# An antibody Fv against ribosomal protein uS15

## The starting design and how it sits

The starting design is an antibody Fv that sits across the helices and C-terminal tail of bacterial uS15, a protein of the small ribosomal subunit. All structures and binding effects here are model predictions, so experiments might show something different.

Target: MNINKQEIISEFSDKPNDTGSSKVQIAILTKKIELLTKHVQKFKKDTSSRRGLLLMIERRRKLLSYIKKKNIEVYSEILSKLGLRK

Starting design: VH: QVQLQESGPGLVAPSQSLSITCTVSGFSRTISNANWVRQPPGKGLEWLGMITLFDNKNYNSALKSRLSISKDNSKSQVFLKMNSLHTDDTARYYCARARRTGMAYWGQGTTLTVSS VL: DIVLTQSPASLSASVGETVTITCRASGNVYKLVAWYQQKQGKSPQLLVYSASNLADGVPSRFSGSGSGTQYSLKINSLQPEDFGSYYCQHSSLFPWTFGGGTKLEIK

This is the structural model for those sequences.
């Protein structure tokens, strides 16, 4: 499966002056998290990749928390579009 | 230019399983935010479930135990499987692709009749 | 699950009139409401997304509004091609649900 960055941008940029860059960042991060999760499951001794995965998950959590405080409607949209749970 | 087309068995006996395929053209081969919606004859729309760009799946709560949604990006196809069919599952089944926050693209739908 | 209650269930109006269809949610849906038109024998077509944004190619006589739990679709200057069924739908949290529909008949 090949998910390019431009497809993510086109899916998530629906308003010129909203949190569009945050939506795109979260979506790209979600793609990276899923790819790296599969890698870490296959190569369980790769501790560097596991650490990188945990950092990306925490970064996504921080971005979502920031958006939730700023605009609960955008937060709800992001969770819905990505199929993410709280 | 974007087209979605459903194909399915048409007629199935109760207790059997349904498999419907949605073929997407005019878009990138990568399937994103694909939805299944059904409509019983003369009734309203019922959301069945969806699959995201990242293979996350969400289902109608009442039907979750019987539903499975999957995709094959290399073929631009989305699949709906429903087990343990009842006559109440008789409906027109649509695939639809969501853009932004709405289902902007719909197939023609395919009719399923569940009859003994 | 969030239940969407549409009203009225059916409506008759003349060409040129203005009509409003309402959609009430059982919980806050954060403006993540879409409206669809379905003509008999056809697939649904998106009219409005995110409560108030018109989908591409939709005439400006359609408008959506609302927040929280209360949403509406307004059709100004009703045209003969506007008859059919209308559905609201939310995408605020899973599962997504549709309203029961409103059948619009032209007198």
């Amino acid at each position: 499966m090949n998910i390019n960055k431009q497809e993510i941008i086109s899916e998530f940029s629906d308003k010129p002056n909203d949190t569009g860059s945050s939506k795109v960042q979260i979506a790209i991060l979600t793609k990276k998290i899923e790819l790296l999760t599969k890698h870490v499951q296959k190569f369980k001794k790769d501790t560097s990749s596991r650490r990188g995965l945990l950092l990306m998950i925490e970064r996504r959590r921080k971005l979502l928390s920031y958006i939730k405080k700023k605009n609960i409607e955008v937060y709800s949209e992001i969770l819905s579009k990505l199929g993410l749970r709280k | 230019q974007v087209q979605l087309q459903e194909s399915g068995p048409g007629l199935v006996a109760p207790s059997q399983s349904l498999s419907i395929t949605c073929t997407v053209s005019g878009f990138s081969r990568t399937i994103s935010n694909a939805n299944w919606v059904r409509q019983p004859p003369g009734k309203g729309l019922e959301w069945l479930g969806m699959i995201t760009l990242f293979d996350n799946k969400n289902y109608n709560s009442a039907l979750k135990s019987r539903l499975s949604i999957s995709k094959d990006n290399s073929k631009s196809q989305v699949f709906l499987k429903m087990n343990s069919l009842h006559t109440d599952d008789t409906a027109r089944y649509y695939c639809a692709r969501a853009r932004r926050t709405g289902m902007a693209y719909w197939g023609q739908g395919t009719t399923l009749t569940v009859s003994s | 699950d969030i239940v969407l209650t549409q009203s009225p269930a059916s409506l008759s109006a003349s060409v040129g009139e203005t009509v409003t269809i309402t959609c009430r949610a059982s919980g806050n849906v954060y403006k993540l409401v879409a409206w669809y038109q379905q003509k008999q024998g056809k697939s649904p077509q998106l009219l409005v997304y995110s409560a108030s944004n018109l989908a591409d190619g939709v005439p400006s006589r359609f408008s959506g509004s609302g927040s929280g739990t209360q949403y509406s679709l307004k059709i100004n200057s009703l045209q003969p091609e506007d008859f059919g069924s209308y559905y609201c739908q939310h995408s605020s949290l899973f599962p997504w649900t549709f309203g029961g529909g409103t059948k619009l008949e032209i007198k």

Binder residues are marked HC (heavy chain) or LC (light chain) and numbered sequentially along each chain, without an antibody numbering scheme.

Near the target's N terminus, CDR-H1 hydrogen-bonds to target E7 and E11, while HC R97 and HC R99 form salt bridges with E11. CDR-H2 lays HC F54 against target I3, T30, K31, E34 and L82. CDR-L1 rests on the target helix carrying I72, E73, S76 and E77, and CDR-L3 meets target S80 and G83.

Each variant is compared with the reference, meaning the best design so far. At first that is the starting design.

## CDR-L1 and the heavy-chain loops

Swapping K to Q at position 31 of the LC appears to impair predicted binding severely. The CDR-L1 lysine lies against target E73, whereas the glutamine variant cannot be placed reliably. Glutamine is polar but neutral, so a positive charge beside this acidic stretch may matter.

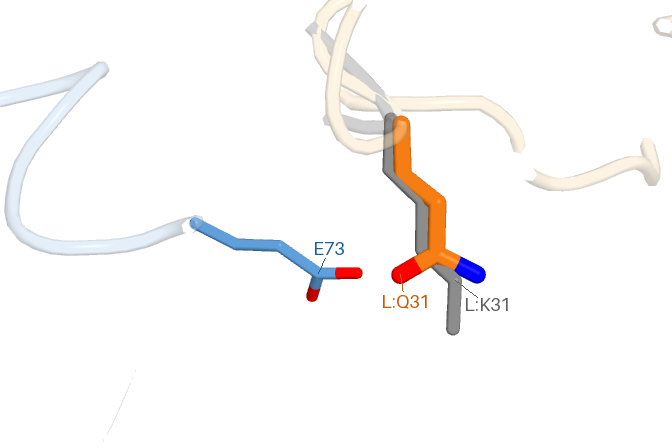
LC K31 (old side chain, gray) and Q31 (new, orange) beside target E73 (blue), with the variant laid onto the earlier pose. Throughout, dashed lines are the polar contacts of just the one model drawn; the text goes by what most predictions agree on, which may be fewer bonds.

Introduce A to R at position 98 of the HC and the result is a decline in predicted binding. This CDR-H3 alanine has no steady contact with the target, and the arginine variant's pose is uncertain, so the contacts do not explain the loss.

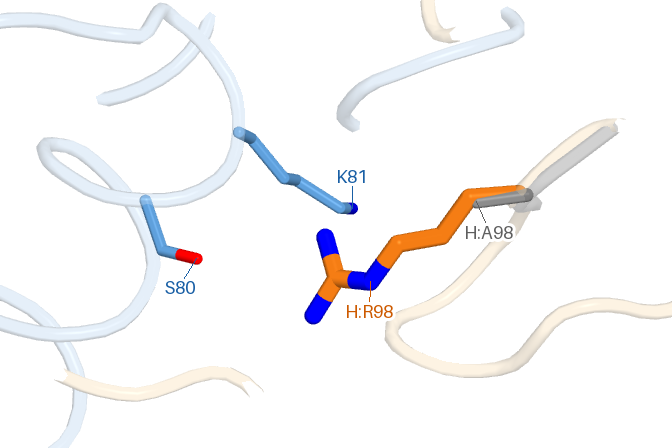
A to R at HC position 98, overlaid on the earlier pose, with target S80 and K81.

What T to G at position 52 of the HC does is reduce modelled binding. The CDR-H2 threonine rests against target L82, and with glycine no dependable pose emerges. Removing the side chain probably gives up that packing and may loosen the loop.

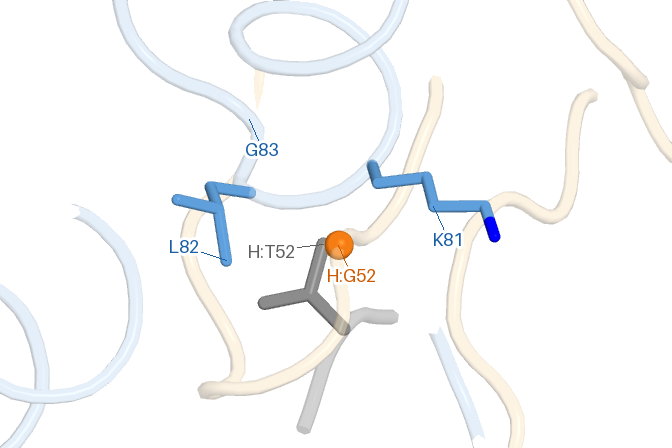
T to G at HC position 52, with target K81, L82 and G83.

A quick look at L to E at position 32 of the LC: it seems to hurt predicted binding badly. The CDR-L1 leucine covers target S76 and E77, while the glutamate variant has no trustworthy placement. Lost nonpolar packing and repulsion from target E77 are both plausible causes.

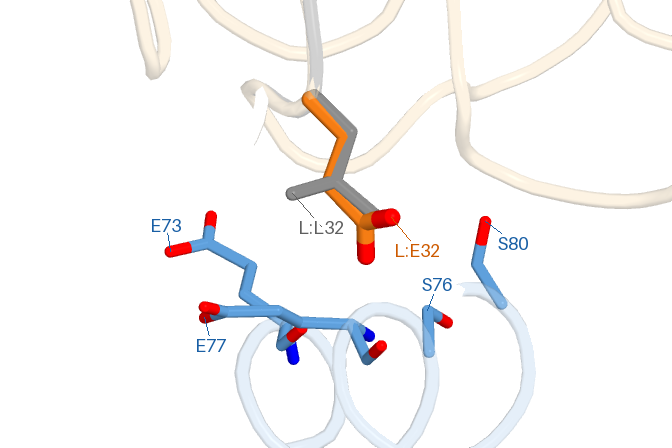
L to E at LC position 32, overlaid on the earlier pose, with target E73, S76, E77 and S80.

Consider N to Y at position 56 of the HC. Relative to the reference, predicted affinity is lowered. The CDR-H2 asparagine hydrogen-bonds to the backbone of target L82 and touches G83, but how the tyrosine variant sits is unclear. A compact amide probably fits against this backbone better than a large ring.

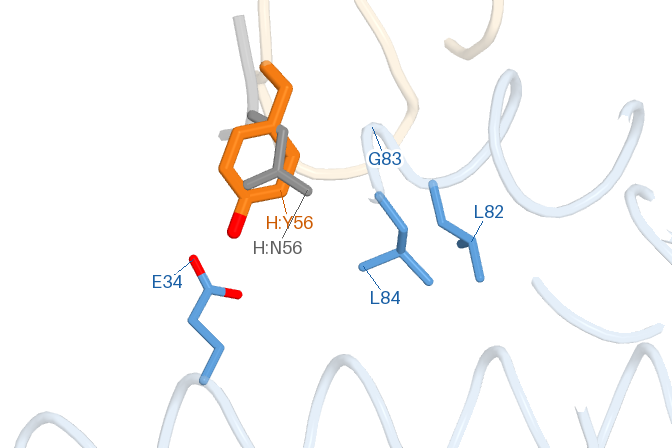
N to Y at HC position 56, with target E34, L82, G83 and L84.

Swapping F to W at position 54 of the HC appears to weaken computed binding. The phenylalanine lies among target I3, T30, K31, E34 and L82, and the tryptophan variant finds no convincing pose. Both are aromatic, which suggests that the size or shape of the ring matters.

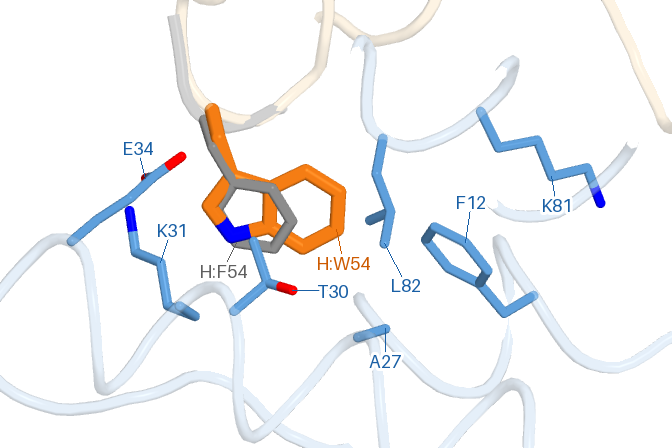
F to W at HC position 54, with target F12, A27, T30, K31, E34, K81 and L82.

## CDR-L3 and CDR-L1 along the C-terminal helix and tail

Introduce L to D at position 93 of the LC and the result is an improvement in predicted binding. The CDR-L3 leucine makes no lasting contact, whereas aspartate lies against target K86. A negative charge plausibly suits the target's basic tail, R85 and K86, although no salt bridge is modelled for it. The swap is carried forward, and this variant becomes the reference.

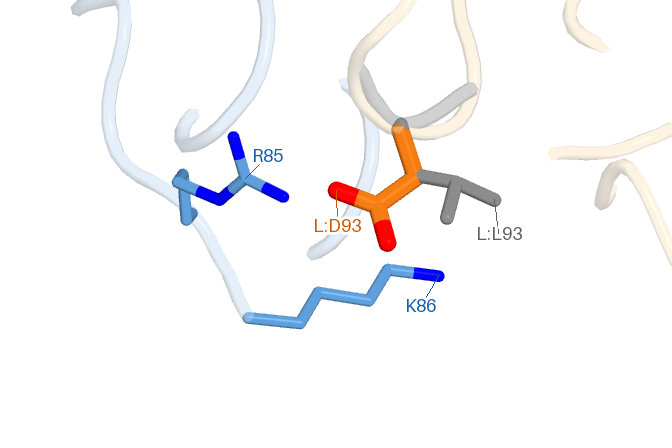
L to D at LC position 93, with target R85 and K86.

What L to D at position 32 of the LC does is sharply reduce predicted binding. Leucine's packing against target S76 and E77 gives way to an uncertain pose. Aspartate fares like glutamate, so shortening the side chain does not seem to make an acid acceptable on this acidic surface.

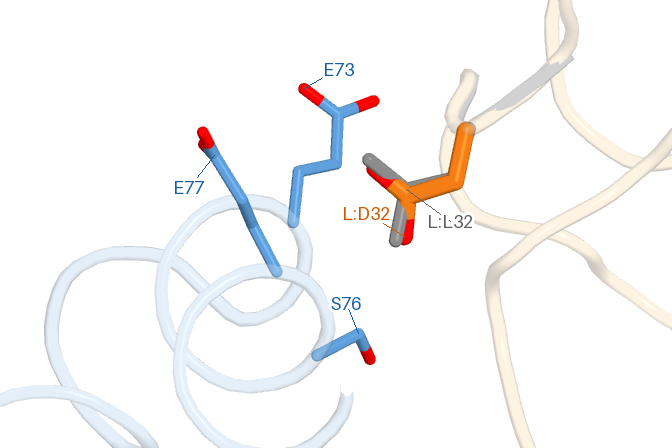
L to D at LC position 32, overlaid on the earlier pose, with target E73, S76 and E77.

A quick look at F to L at position 94 of the LC: it seems to hurt modelled binding. The CDR-L3 phenylalanine covers target S80 and G83, while leucine reaches only G83. The reference's salt bridge from HC R100 to target D14 also disappears. A flat ring may cover these small residues better than a branched chain.

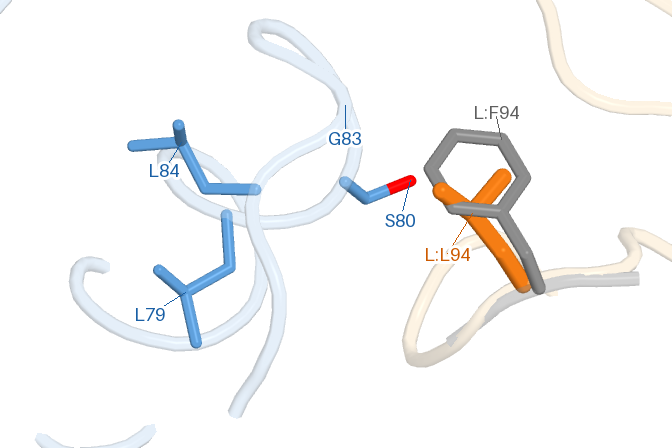
F to L at LC position 94, with target L79, S80, G83 and L84.

Consider L to F at position 32 of the LC. Predicted affinity falls far below that of the reference. Leucine fits against target S76 and E77, but the phenylalanine variant cannot be positioned with confidence. Charge alone therefore cannot explain this position, and leucine's combination of size, shape and nonpolar surface is the likelier requirement.

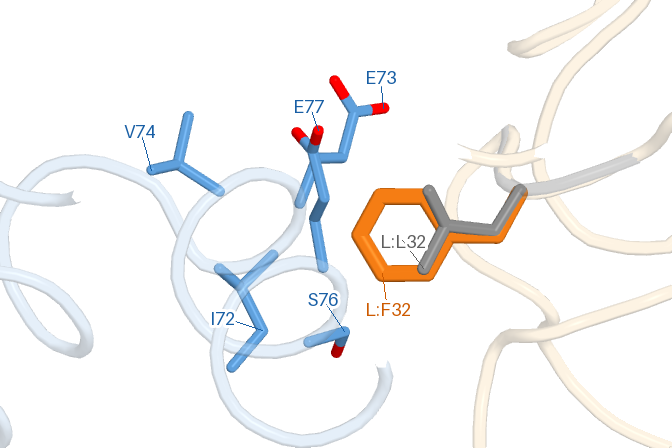
L to F at LC position 32, overlaid on the earlier pose, with target I72, E73, V74, S76 and E77.

Swapping F to V at position 94 of the LC appears to impair predicted binding. Where the ring touches target S80 and G83, valine holds no consistent contact, and HC N58 loses its hydrogen bond to the backbone of target G83. As with leucine, a smaller hydrophobic side chain seems to lack the reach.

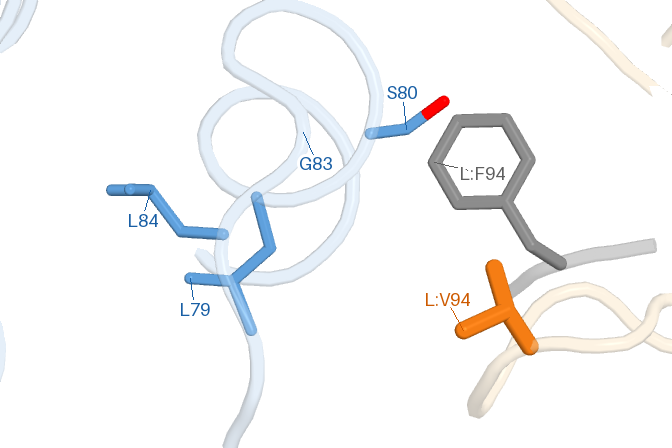
F to V at LC position 94, with target L79, S80, G83 and L84.

Introduce S to K at position 91 of the LC and computed binding declines. This CDR-L3 residue's backbone hydrogen bond moves from target S80 to S76, and HC D55 is no longer close to the like-charged target E34. Accommodating the long, charged lysine may shift how the Fv sits.

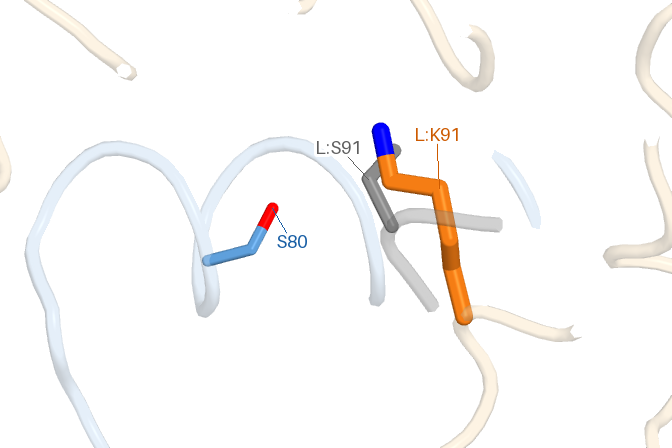
S to K at LC position 91, with target S80.

What S to V at position 91 of the LC does is leave predicted binding about as it is. The backbone hydrogen bond to target S80 survives, and HC L53 gains a contact with target I8. The serine hydroxyl seems dispensable provided the side chain stays compact. The reference keeps serine.

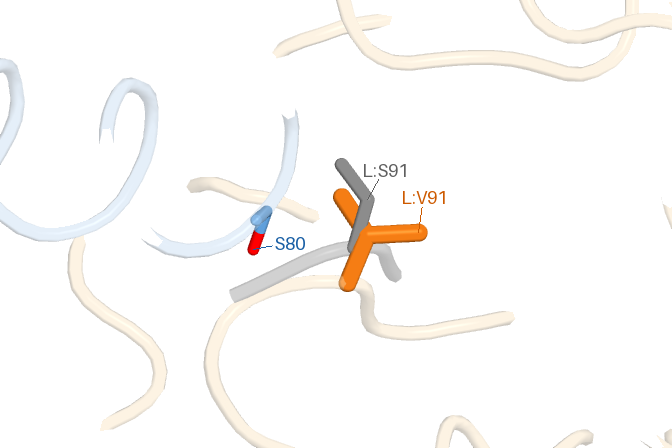
S to V at LC position 91, with target S80.

A quick look at D to W at position 93 of the LC: it seems to hurt predicted binding. Tryptophan keeps the contact with target K86 and adds Y75, S76 and L79, while HC F54 picks up target E34. However, HC N58 and LC F94 both lose hold of target G83. The broader packing apparently does not make up for those losses and the missing negative charge.

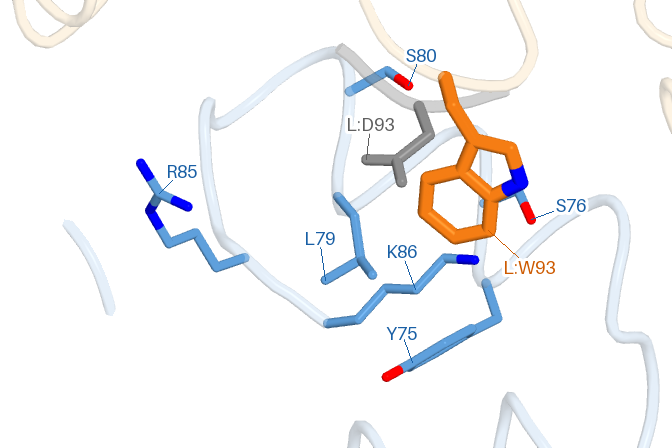
D to W at LC position 93, with target Y75, S76, L79, S80, R85 and K86.

## The loops facing target I72 to E77

Consider T to P at position 101 of the HC. Relative to the reference, predicted affinity is essentially unchanged. Either residue at this CDR-H3 position rests against target E77, which suggests that the contact needs no hydroxyl. The salt bridge from HC R100 to target D14 is lost without evident net cost. The reference keeps threonine.

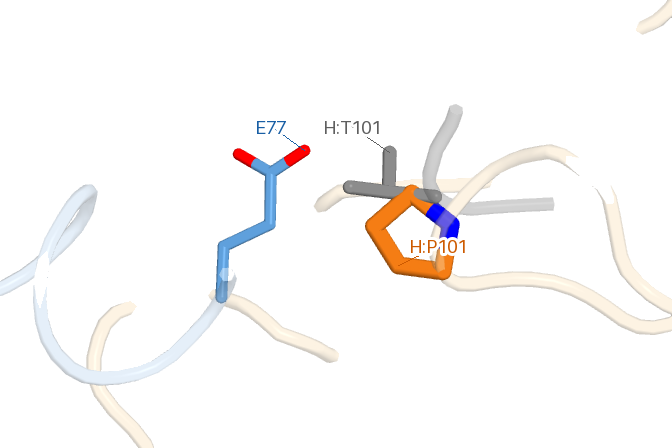
T to P at HC position 101, with target E77.

Swapping S to L at position 92 of the LC appears to impair modelled binding. The CDR-L3 serine grazes target S76 and K86, and leucine brushes only S76. Elsewhere, HC T52 gains target K81 and LC L32 gains target E73, but HC N58 loses target G83 and HC T101 loses target E77. The added bulk may rearrange the interface while contributing little packing itself.

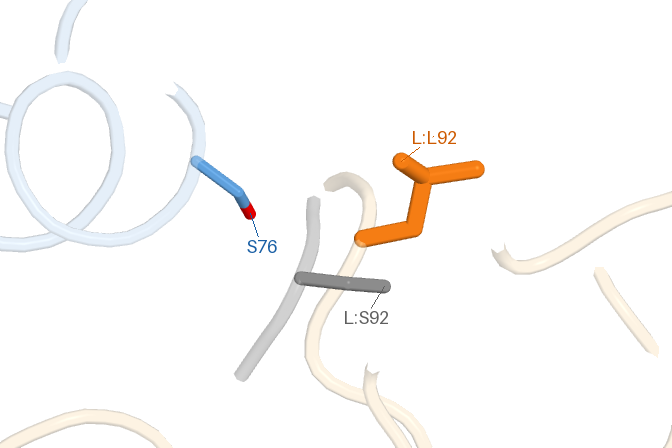
S to L at LC position 92, with target S76.

Introduce Y to K at position 30 of the LC and the result is a drop in predicted binding. In the reference, the CDR-L1 tyrosine spans target I72, E73 and S76, whereas lysine touches only I72. HC T52 gains target K81, but LC L32 loses target E77 and HC N58 loses target G83. A broad ring seems more useful here than a positive charge, despite the acids nearby.

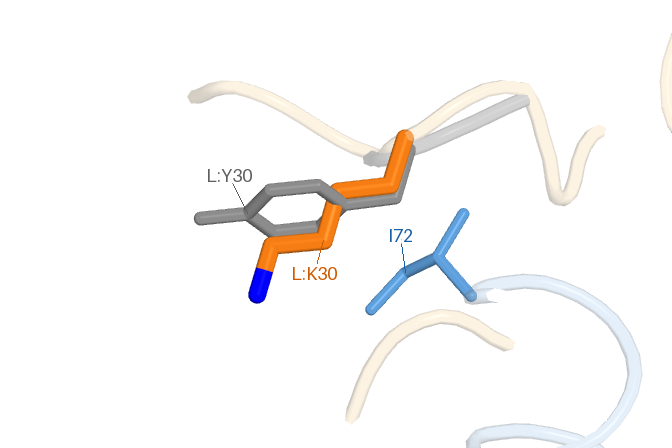
Y to K at LC position 30, with target I72 and the old binder laid onto the new pose.

## CDR-H1 and the N-terminal helix

What I to S at position 31 of the HC does is boost predicted binding. The isoleucine has no stable contact, while serine lies against target E7 and hydrogen-bonds to it through its own backbone. HC N33 gains a hydrogen bond to the backbone of target K81, the HC L53 backbone bonds to target K31, and HC D55 packs against target E34. In exchange, HC S32 and HC R97 lose their bonds to target E11, and LC D93 no longer touches target K86. A small polar residue may let the heavy chain settle more favorably. This variant becomes the reference.

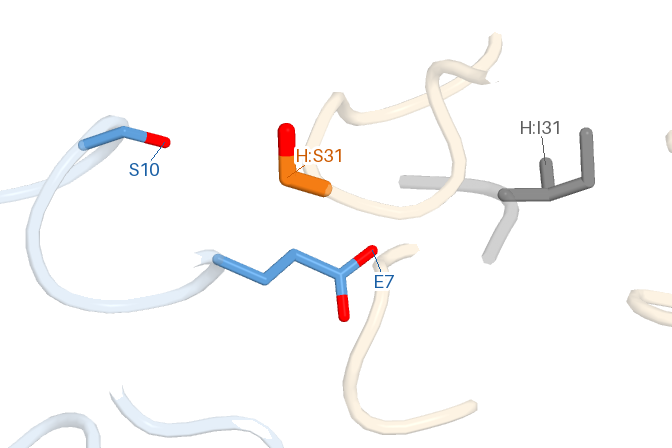
I to S at HC position 31, with target E7 and S10 and the old binder laid onto the new pose.

## The whole interface

The best design overall carries two swaps, L to D at position 93 of the LC and I to S at position 31 of the HC. Its predicted binding is far better than that of the starting design, although confidence in the modelled interface is only moderate.

Final design: VH: QVQLQESGPGLVAPSQSLSITCTVSGFSRTSSNANWVRQPPGKGLEWLGMITLFDNKNYNSALKSRLSISKDNSKSQVFLKMNSLHTDDTARYYCARARRTGMAYWGQGTTLTVSS VL: DIVLTQSPASLSASVGETVTITCRASGNVYKLVAWYQQKQGKSPQLLVYSASNLADGVPSRFSGSGSGTQYSLKINSLQPEDFGSYYCQHSSDFPWTFGGGTKLEIK

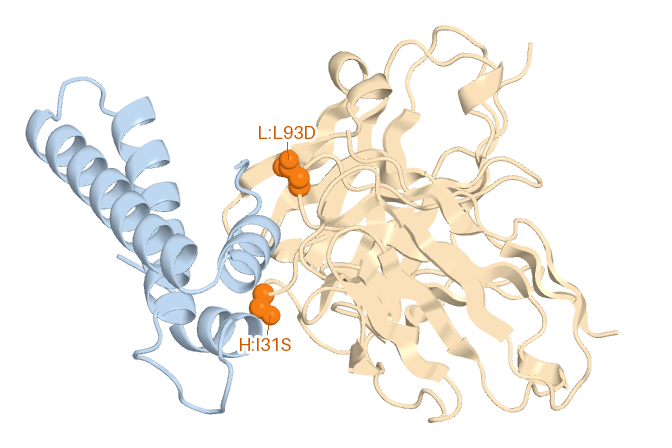
The whole final complex, with the target pale blue, the binder pale orange and the side chains that differ from the start as orange spheres.

## What this target wants from a binder

Along the target helix from I72 to E77, the predictions favor a broad aromatic residue at LC 30, lysine at LC 31 and leucine at LC 32. The largest predicted losses come from replacing that lysine with glutamine, or that leucine with an acid or phenylalanine. Those variants have uncertain poses, so the structural reasons remain inferences.

From target S80 through the basic tail, the predictions favor compact residues at LC 91 and LC 92, whose backbones bond to target S80 and K86 in the final design. They prefer phenylalanine at LC 94, where it covers target S80, G83, L84 and R85. At LC 93, aspartate fares better than leucine or tryptophan, possibly through general charge attraction, since its direct contact does not persist.

On the heavy chain, the predictions favor keeping HC T52 and HC N56 against target L82 and its backbone, with HC F54 among target F12, A27, T30, K31 and L82. They also favor serine over isoleucine at HC 31, beside target E7. Proline at HC 101 and valine at LC 91 are tolerated without clear gain.

The predictions argue against the bulkier residues tried at HC 54, 56 and 98 and at LC 91, 92 and 93, and against trimming the side chains at HC 52 and LC 94. Overall, they favor side chains matched to the local shape and charge over those that simply touch more of the target.